# Mutating a helical minibinder against a Methylobacterium response regulator

The starting design was an 89-residue helical minibinder that lay with its second helix across a response regulator from Methylobacterium, while its first helix touched one edge of the site.

Target sequence: MEPSSPITTYRCICESVSHPEPCALVVDDDGLIRMDAMDILQDAGFRTFEASDGDKAMTLLAREHAVIVLLFTDVQMPGTRNGFAVARETASRWPHIAIVVASGHVRPEPGEMPEVARFIGKPFTSDMVHDHLRDILPDGRKPAPLRNREQAGSAP

Starting binder sequence: GLEKEGKDKADELEKSLKERVKEAIKELPKLSQKQKRKFKADIRYEGVKGFVEIKNKYGYESPEFAKSVKDLDKKLVEILEKLKRKVEQ

The two are predicted to dock like this:
Amino acid sequence: MEPSSPITTYRCICESVSHPEPCALVVDDDGLIRMDAMDILQDAGFRTFEASDGDKAMTLLAREHAVIVLLFTDVQMPGTRNGFAVARETASRWPHIAIVVASGHVRPEPGEMPEVARFIGKPFTSDMVHDHLRDILPDGRKPAPLRNREQAGSAP
Amino acid sequence: GLEKEGKDKADELEKSLKERVKEAIKELPKLSQKQKRKFKADIRYEGVKGFVEIKNKYGYESPEFAKSVKDLDKKLVEILEKLKRKVEQ
């Protein structure tokens, strides 16, 4: 006998549905190449962390993995971990992190990098990197420029 | 040794390219932000391309590495000037 009322009940308190700026980690022992990759990712809308070797990369990932959605790593680096080792450990421990492995002269052998990782050759262009990221990141983890038909500085 | 010399030259190349691009952007105040991004991306791509070729051929500890990086730095100056003229057209 109570009057019927349509009530829209929101679930419990949710964080904003808008995606905060996603973070990427760039790992490369060559400062010029690392900076270029960081610029490319920043132009795509990522915030960036950087590391100059795999061991520093793993320390940073252990601390910041909750906010990192992308690992962009070189293969050949000094120290105890190369880029394949960083990629495998990241895929095992933090599967939410998309992985791109970049190299100028090392091609991955079967099983050398995790199956979910993507390989990109050096030198890479902004378009190559952005196209790969559109393919491997779900829309909820993409910065806004990558969610629309973003290309070499123009939209369709 | 040669490895340290090679790594120092790589660091010098990075620093000099950063500074030249910064100065070139100051000389081009009329460029939009999109145009500045493309200008920087174009010259950085050329730098990375040349550097990867040197690393593929020689490696840091090769006696030819430092000379090749120095030659690349000179080539990048020429490329930068061409890009500046293109956008000043």

All structures and binding changes described here were calculated, and only experiments could confirm them.

On binder helix 2, V48 and F51 met a hydrophobic patch formed by target L32 and I33. Acidic residues flanked this patch, and binder R44 and K55 formed salt bridges with target D39 and D30, respectively. Binder Y45, K49 and V52 rested along the target loop from K122 to T125, while binder L13, E14 and K18 in helix 1 covered target G31, L32 and M35.

Each mutant of the binder was compared with the baseline, meaning the best design up to that point.

## R to N at position 37 and K to Y at position 40

This pair of helix 2 mutations was predicted to diminish binding greatly and was discarded. Binder Y40 gained a hydrogen bond to target D39, where lysine had made no steady contact. However, N37 only grazed target D43, against which arginine had rested, and binder V48 lost target I33. Removing positive charges beside an acidic surface may have been costly, but neither mutation could be blamed individually.

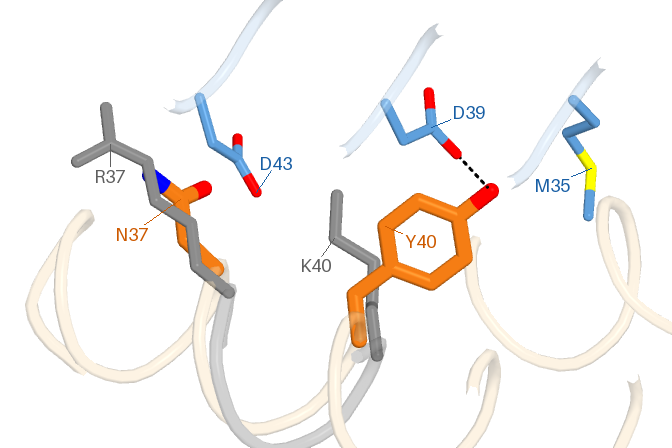
R to N at position 37 and K to Y at position 40 are shown near target M35, D39 and D43, with old side chains gray, new ones orange and target residues blue. Dashes in these pictures mark polar contacts in a single prediction; the text goes by what most predictions agree on, which may be fewer bonds.

## E to K at position 12 and K to Y at position 40

Predicted affinity was far lower, and the starting design remained the baseline. Neither binder E12 in helix 1 nor K40 in helix 2 had touched the target steadily. The mutant could not be placed reliably on the target, so contacts offered no explanation.

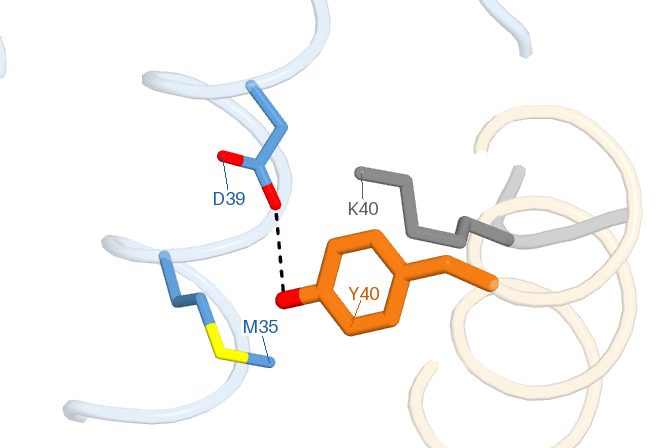
K to Y at position 40 is shown beside target M35 and D39.

## E to L at position 61

This loop mutation was predicted to boost binding, and it was carried forward. Neither glutamate nor leucine made steady contact with the target, yet the binder shifted. Its Y60 gained a hydrogen bond to target Q76, and its D73 in helix 3 came against target D30 despite their like charges. In helix 1, binder E14 left target G31 and L32, and K18 left target M35. The benefit was presumably indirect, perhaps arising from altered loop geometry or less negative charge near an acidic target.

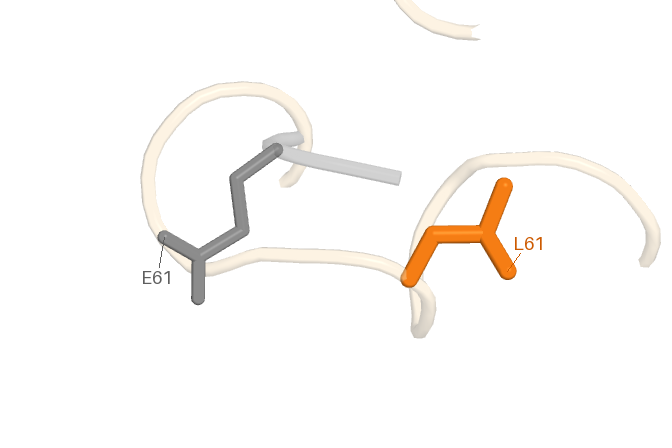
E to L at position 61 is shown with the old binder superimposed on the new pose and no target residue near enough to draw.

## V to M at position 52 and K to R at position 70

Predicted affinity was essentially unchanged, and neither mutation was kept. In binder helix 2, the longer M52 retained valine's contact with target K122 and also reached I33 and P123. In helix 3, R70 lost lysine's faint contact with target D29, and elsewhere binder Y60 lost its hydrogen bond to target Q76. These changes may have offset one another.

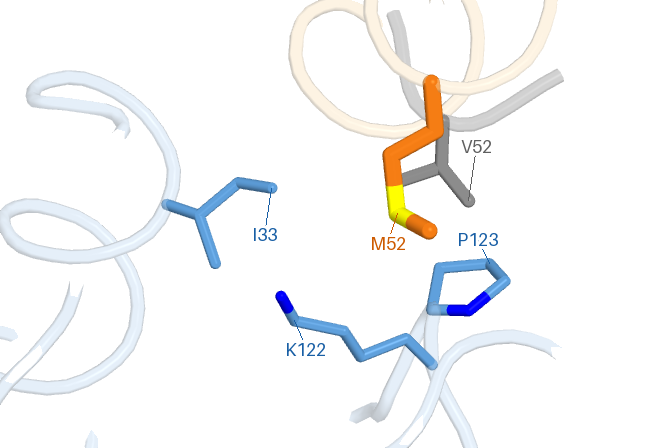
V to M at position 52 is shown with target I33, K122 and P123.

## N to D at position 56 and Y to K at position 60

The mutant was predicted to bind about as well as the baseline, which stayed in place. In binder helix 2, D56 exchanged asparagine's hydrogen bond to the backbone of target G104 for one to H105. In the following loop, K60 only brushed target H105, whereas tyrosine had lain against it and bonded to Q76. The new contact may have compensated for those lost.

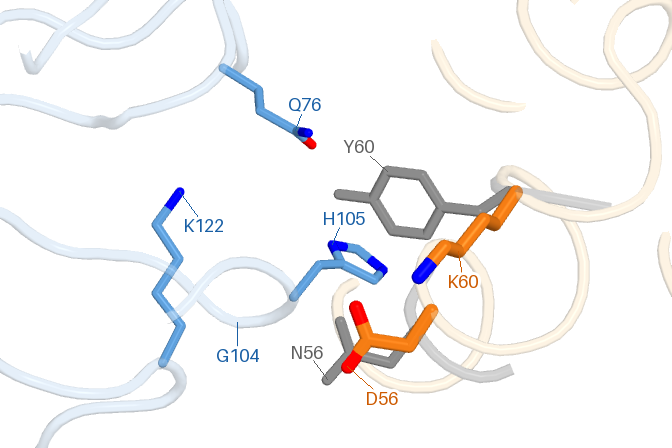
N to D at position 56 and Y to K at position 60 appear with target Q76, G104, H105 and K122.

## K to R at position 7 and K to Y at position 40

Together these mutations gave a predicted gain, and both joined L61 in the baseline. Position 7 in binder helix 1 made no steady target contact before or after. In helix 2, Y40 formed a hydrogen bond to target D39, which lysine had scarcely reached. That bond was a plausible contributor, but its effect was not separated from that of R7. The same tyrosine had appeared in both earlier large predicted losses, suggesting that its partner mutations or the shifted pose mattered.

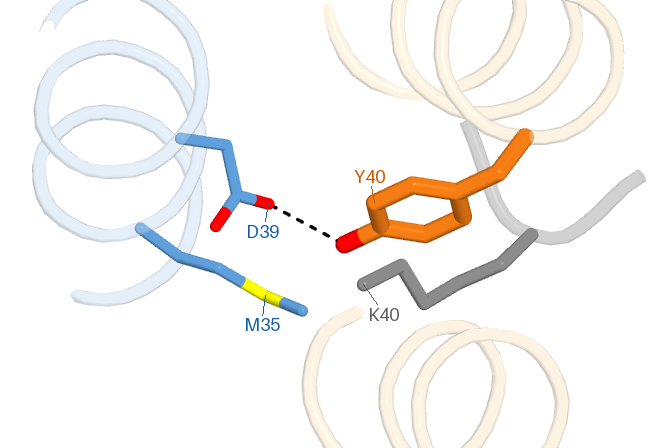
K to Y at position 40 appears with target M35 and D39.

## K to E at position 55 and K to E at position 82

These charge reversals caused a large predicted loss and were dropped. Binder K55 in helix 2 had formed a salt bridge with target D30, whereas K82 in helix 3 had no steady partner on the target. No reliable arrangement emerged for the mutant complex. Repulsion between binder E55 and target D30 was a likely cause, although E82 also made the binder more negative.

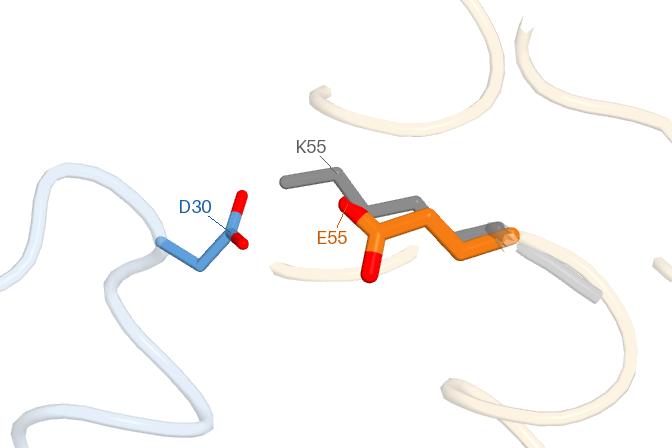
K to E at position 55 is shown near target D30, with the mutant superimposed on the earlier pose.

## K to N at position 55 and K to N at position 70

Predicted affinity was much lower, so the baseline kept both lysines. Binder K55 had paired with target D30, and in this baseline K70 in helix 3 formed salt bridges with target D29 and D30 and a hydrogen bond to the D29 backbone. Neither asparagine held a steady contact, and the binder moved. Short, neutral amides apparently could not replace long, positive side chains at this acidic loop, although each lysine's share remained unknown.

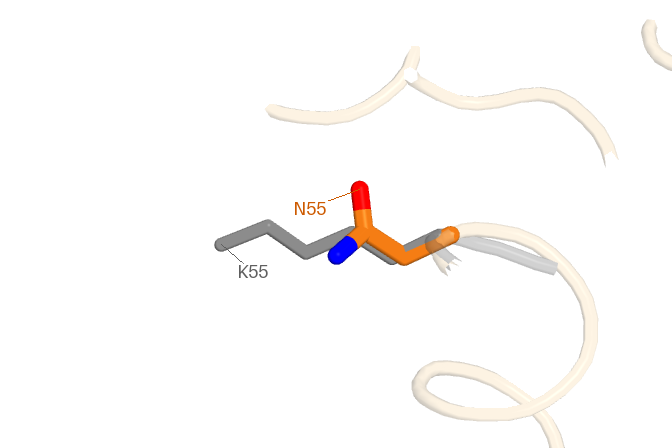
K to N at position 55 is shown with the old binder overlaid on the new pose and no target residue within drawing distance.

## G to A at position 47 and D to E at position 71

These conservative mutations left predicted binding about the same and were not adopted. Binder A47 in helix 2 only skimmed target L32, as glycine had, and position 71 in helix 3 still lacked a steady target contact. The slightly larger side chains thus added little to the interface.

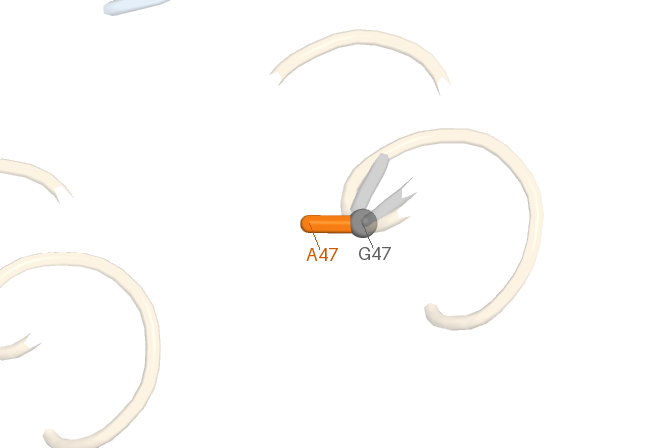
G to A at position 47 is shown with no target residue close enough to include.

## V to W at position 77

There was no clear predicted gain or loss, and valine was retained. Binder V77 in helix 3 had sat against target G31 and L32, whereas tryptophan lay against M35. Binder R44 also gained contact with target M35, and binder Y60 with target H105. The large ring seemed to redistribute the packing without improving it overall.

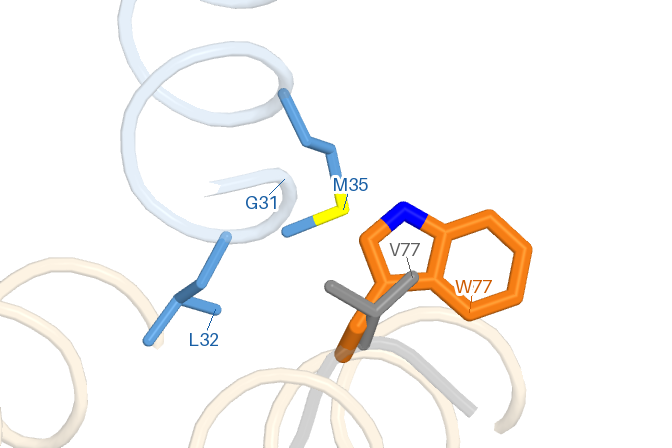
V to W at position 77 is shown among target G31, L32 and M35.

## G to L at position 6 and E to M at position 81

Predicted affinity stayed level, and the baseline was unchanged. Position 6 in binder helix 1 made no steady target contact with either residue. In helix 3, M81 settled against target M35, which glutamate had hardly touched, and binder V52 gained contact with target P123. Methionine suited its nonpolar neighbor, but the extra packing brought no evident advantage.

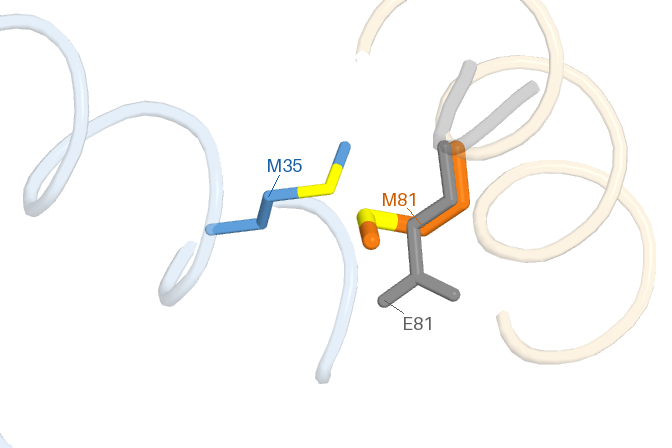
E to M at position 81 is shown next to target M35.

## F to Y at position 51 and N to E at position 56

This helix 2 pair made little difference to predicted binding and was set aside. Binder Y51 preserved the ring's contacts with target D30, L32 and I33 and added a hydrogen bond to D30. Binder E56 leaned on target H105, where asparagine had only grazed G104 and H105. Preserved aromatic packing may explain why the pair was tolerated.

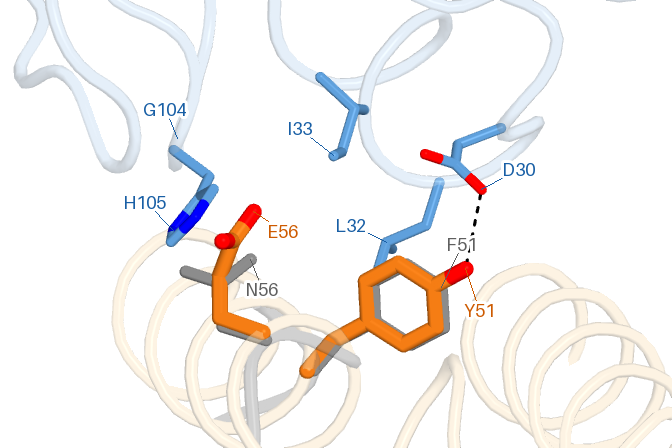
F to Y at position 51 and N to E at position 56 appear with target D30, L32, I33, G104 and H105.

## Y to H at position 40

Histidine gave a similar predicted affinity, and tyrosine stayed in the baseline. The shorter H40 in binder helix 2 lost the hydrogen bond to target D39 and kept only marginal contact. That bond therefore appeared dispensable, a reason for caution in crediting it with the earlier predicted gain.

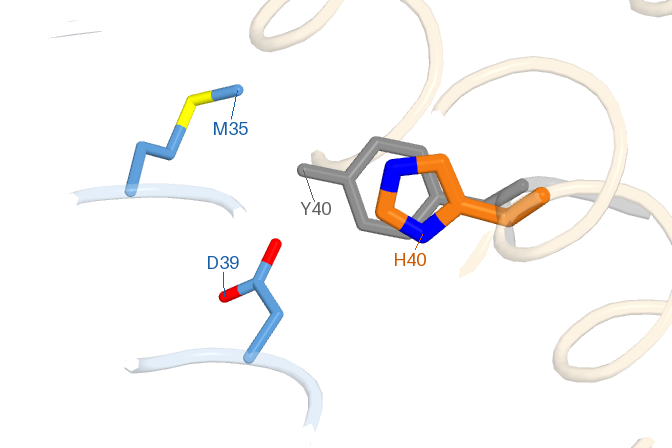
Y to H at position 40 is shown beside target M35 and D39.

## F to Y at position 65 and E to M at position 81

These helix 3 mutations were predicted to diminish binding sharply and were rejected. Binder F65 had made no steady target contact, E81 had only brushed target M35, and the mutant had no dependable placement. Because M81 had been tolerated alongside L6, suspicion fell on Y65. Its hydroxyl might have disturbed the binder's own packing, although the contacts could not establish this.

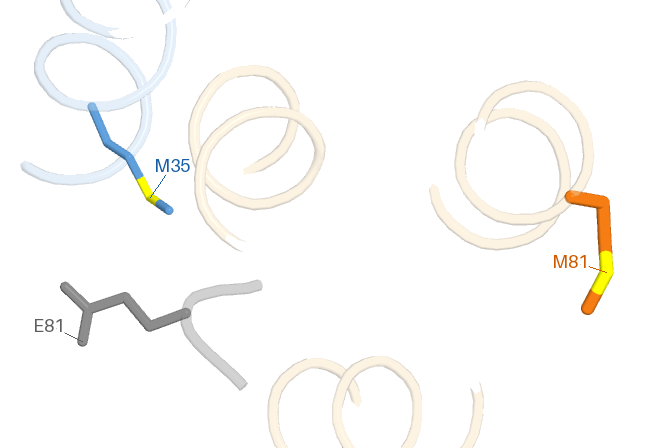
E to M at position 81 is shown near target M35, with the mutant overlaid on the earlier pose.

## Y to H at position 40 and Y to I at position 45

A large predicted loss followed, and both helix 2 tyrosines were retained. Binder Y45 had rested on target P123 and T125, and Y40 had bonded to target D39, but neither replacement made steady contact. Binder K49 also lost target P123, and binder Y60 its bond to target Q76. Since H40 alone had been neutral, the result implicated I45, at least in this combination. A short, branched side chain probably could not reproduce the broad contact between an aromatic ring and proline.

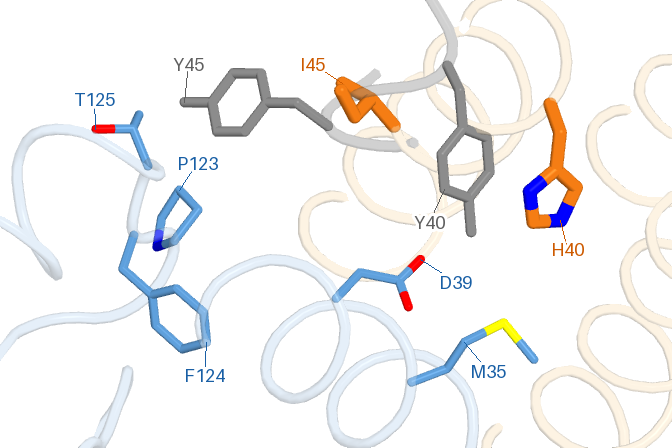
Y to H at position 40 and Y to I at position 45 appear with target M35, D39, P123, F124 and T125.

## F to Y at position 51

On its own, this helix 2 mutation left predicted affinity about the same, and it was not kept. Binder Y51 again covered target D30, L32 and I33 and added a hydrogen bond to D30. The new bond may only have repaid the cost of stripping water from the hydroxyl and carboxylate.

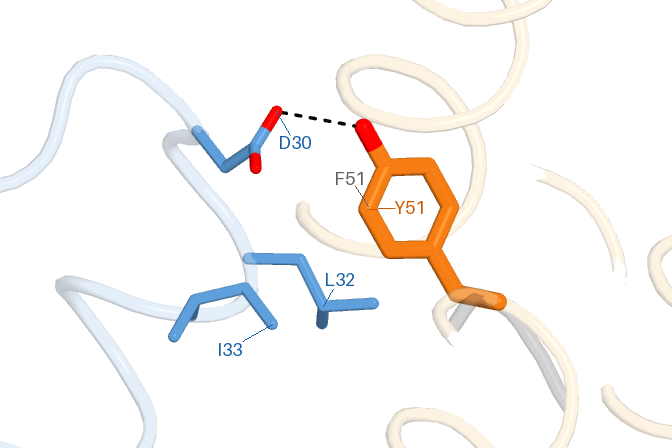
F to Y at position 51 is shown with target D30, L32 and I33.

## The final design and what the target favored

The best design carried K to R at position 7, K to Y at position 40 and E to L at position 61. Its predicted affinity was far higher than that of the starting design, and its interface, formed mainly by helices 2 and 3, was modelled with confidence.

Final binder sequence: GLEKEGRDKADELEKSLKERVKEAIKELPKLSQKQKRKFYADIRYEGVKGFVEIKNKYGYLSPEFAKSVKDLDKKLVEILEKLKRKVEQ

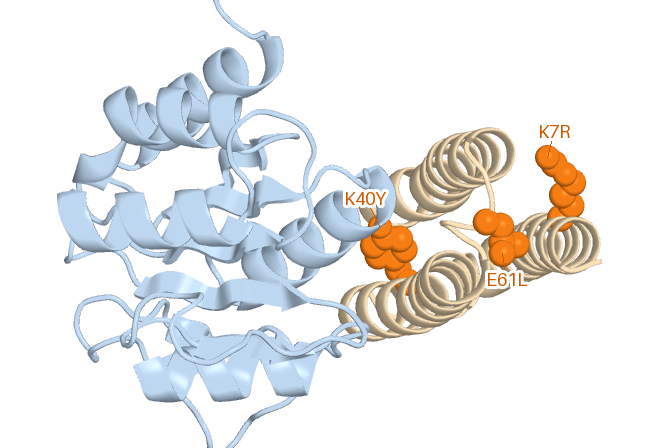
The whole final complex is shown with the target pale blue, the binder pale orange and the mutated side chains at positions 7, 40 and 61 as orange spheres.

The predictions favored a hydrophobic center flanked by positive charge. At the center, an aromatic ring at binder position 51, either F or Y, covered target L32 and I33. Nonpolar binder V48, L76 and V77 also met target L32, and binder L80 met target M35. On one flank, binder K55 and K70 engaged the target's acidic D29 and D30 loop. On the other, binder R44 paired with target D36 and D39, and binder K84 with D39. Binder Y45, K49 and V52 lined the target loop around P123, where the aromatic Y45 appeared important.

The predictions also favored leucine over glutamate at binder position 61, outside the contact surface, and tolerated H40 or W77. Extra hydrogen bonds or packing did not reliably help. The changes to avoid, each seen only in double mutants, were removing or reversing the positive charges facing target D29 and D30, replacing binder Y45 with isoleucine and, less certainly, altering binder E12, R37 or F65.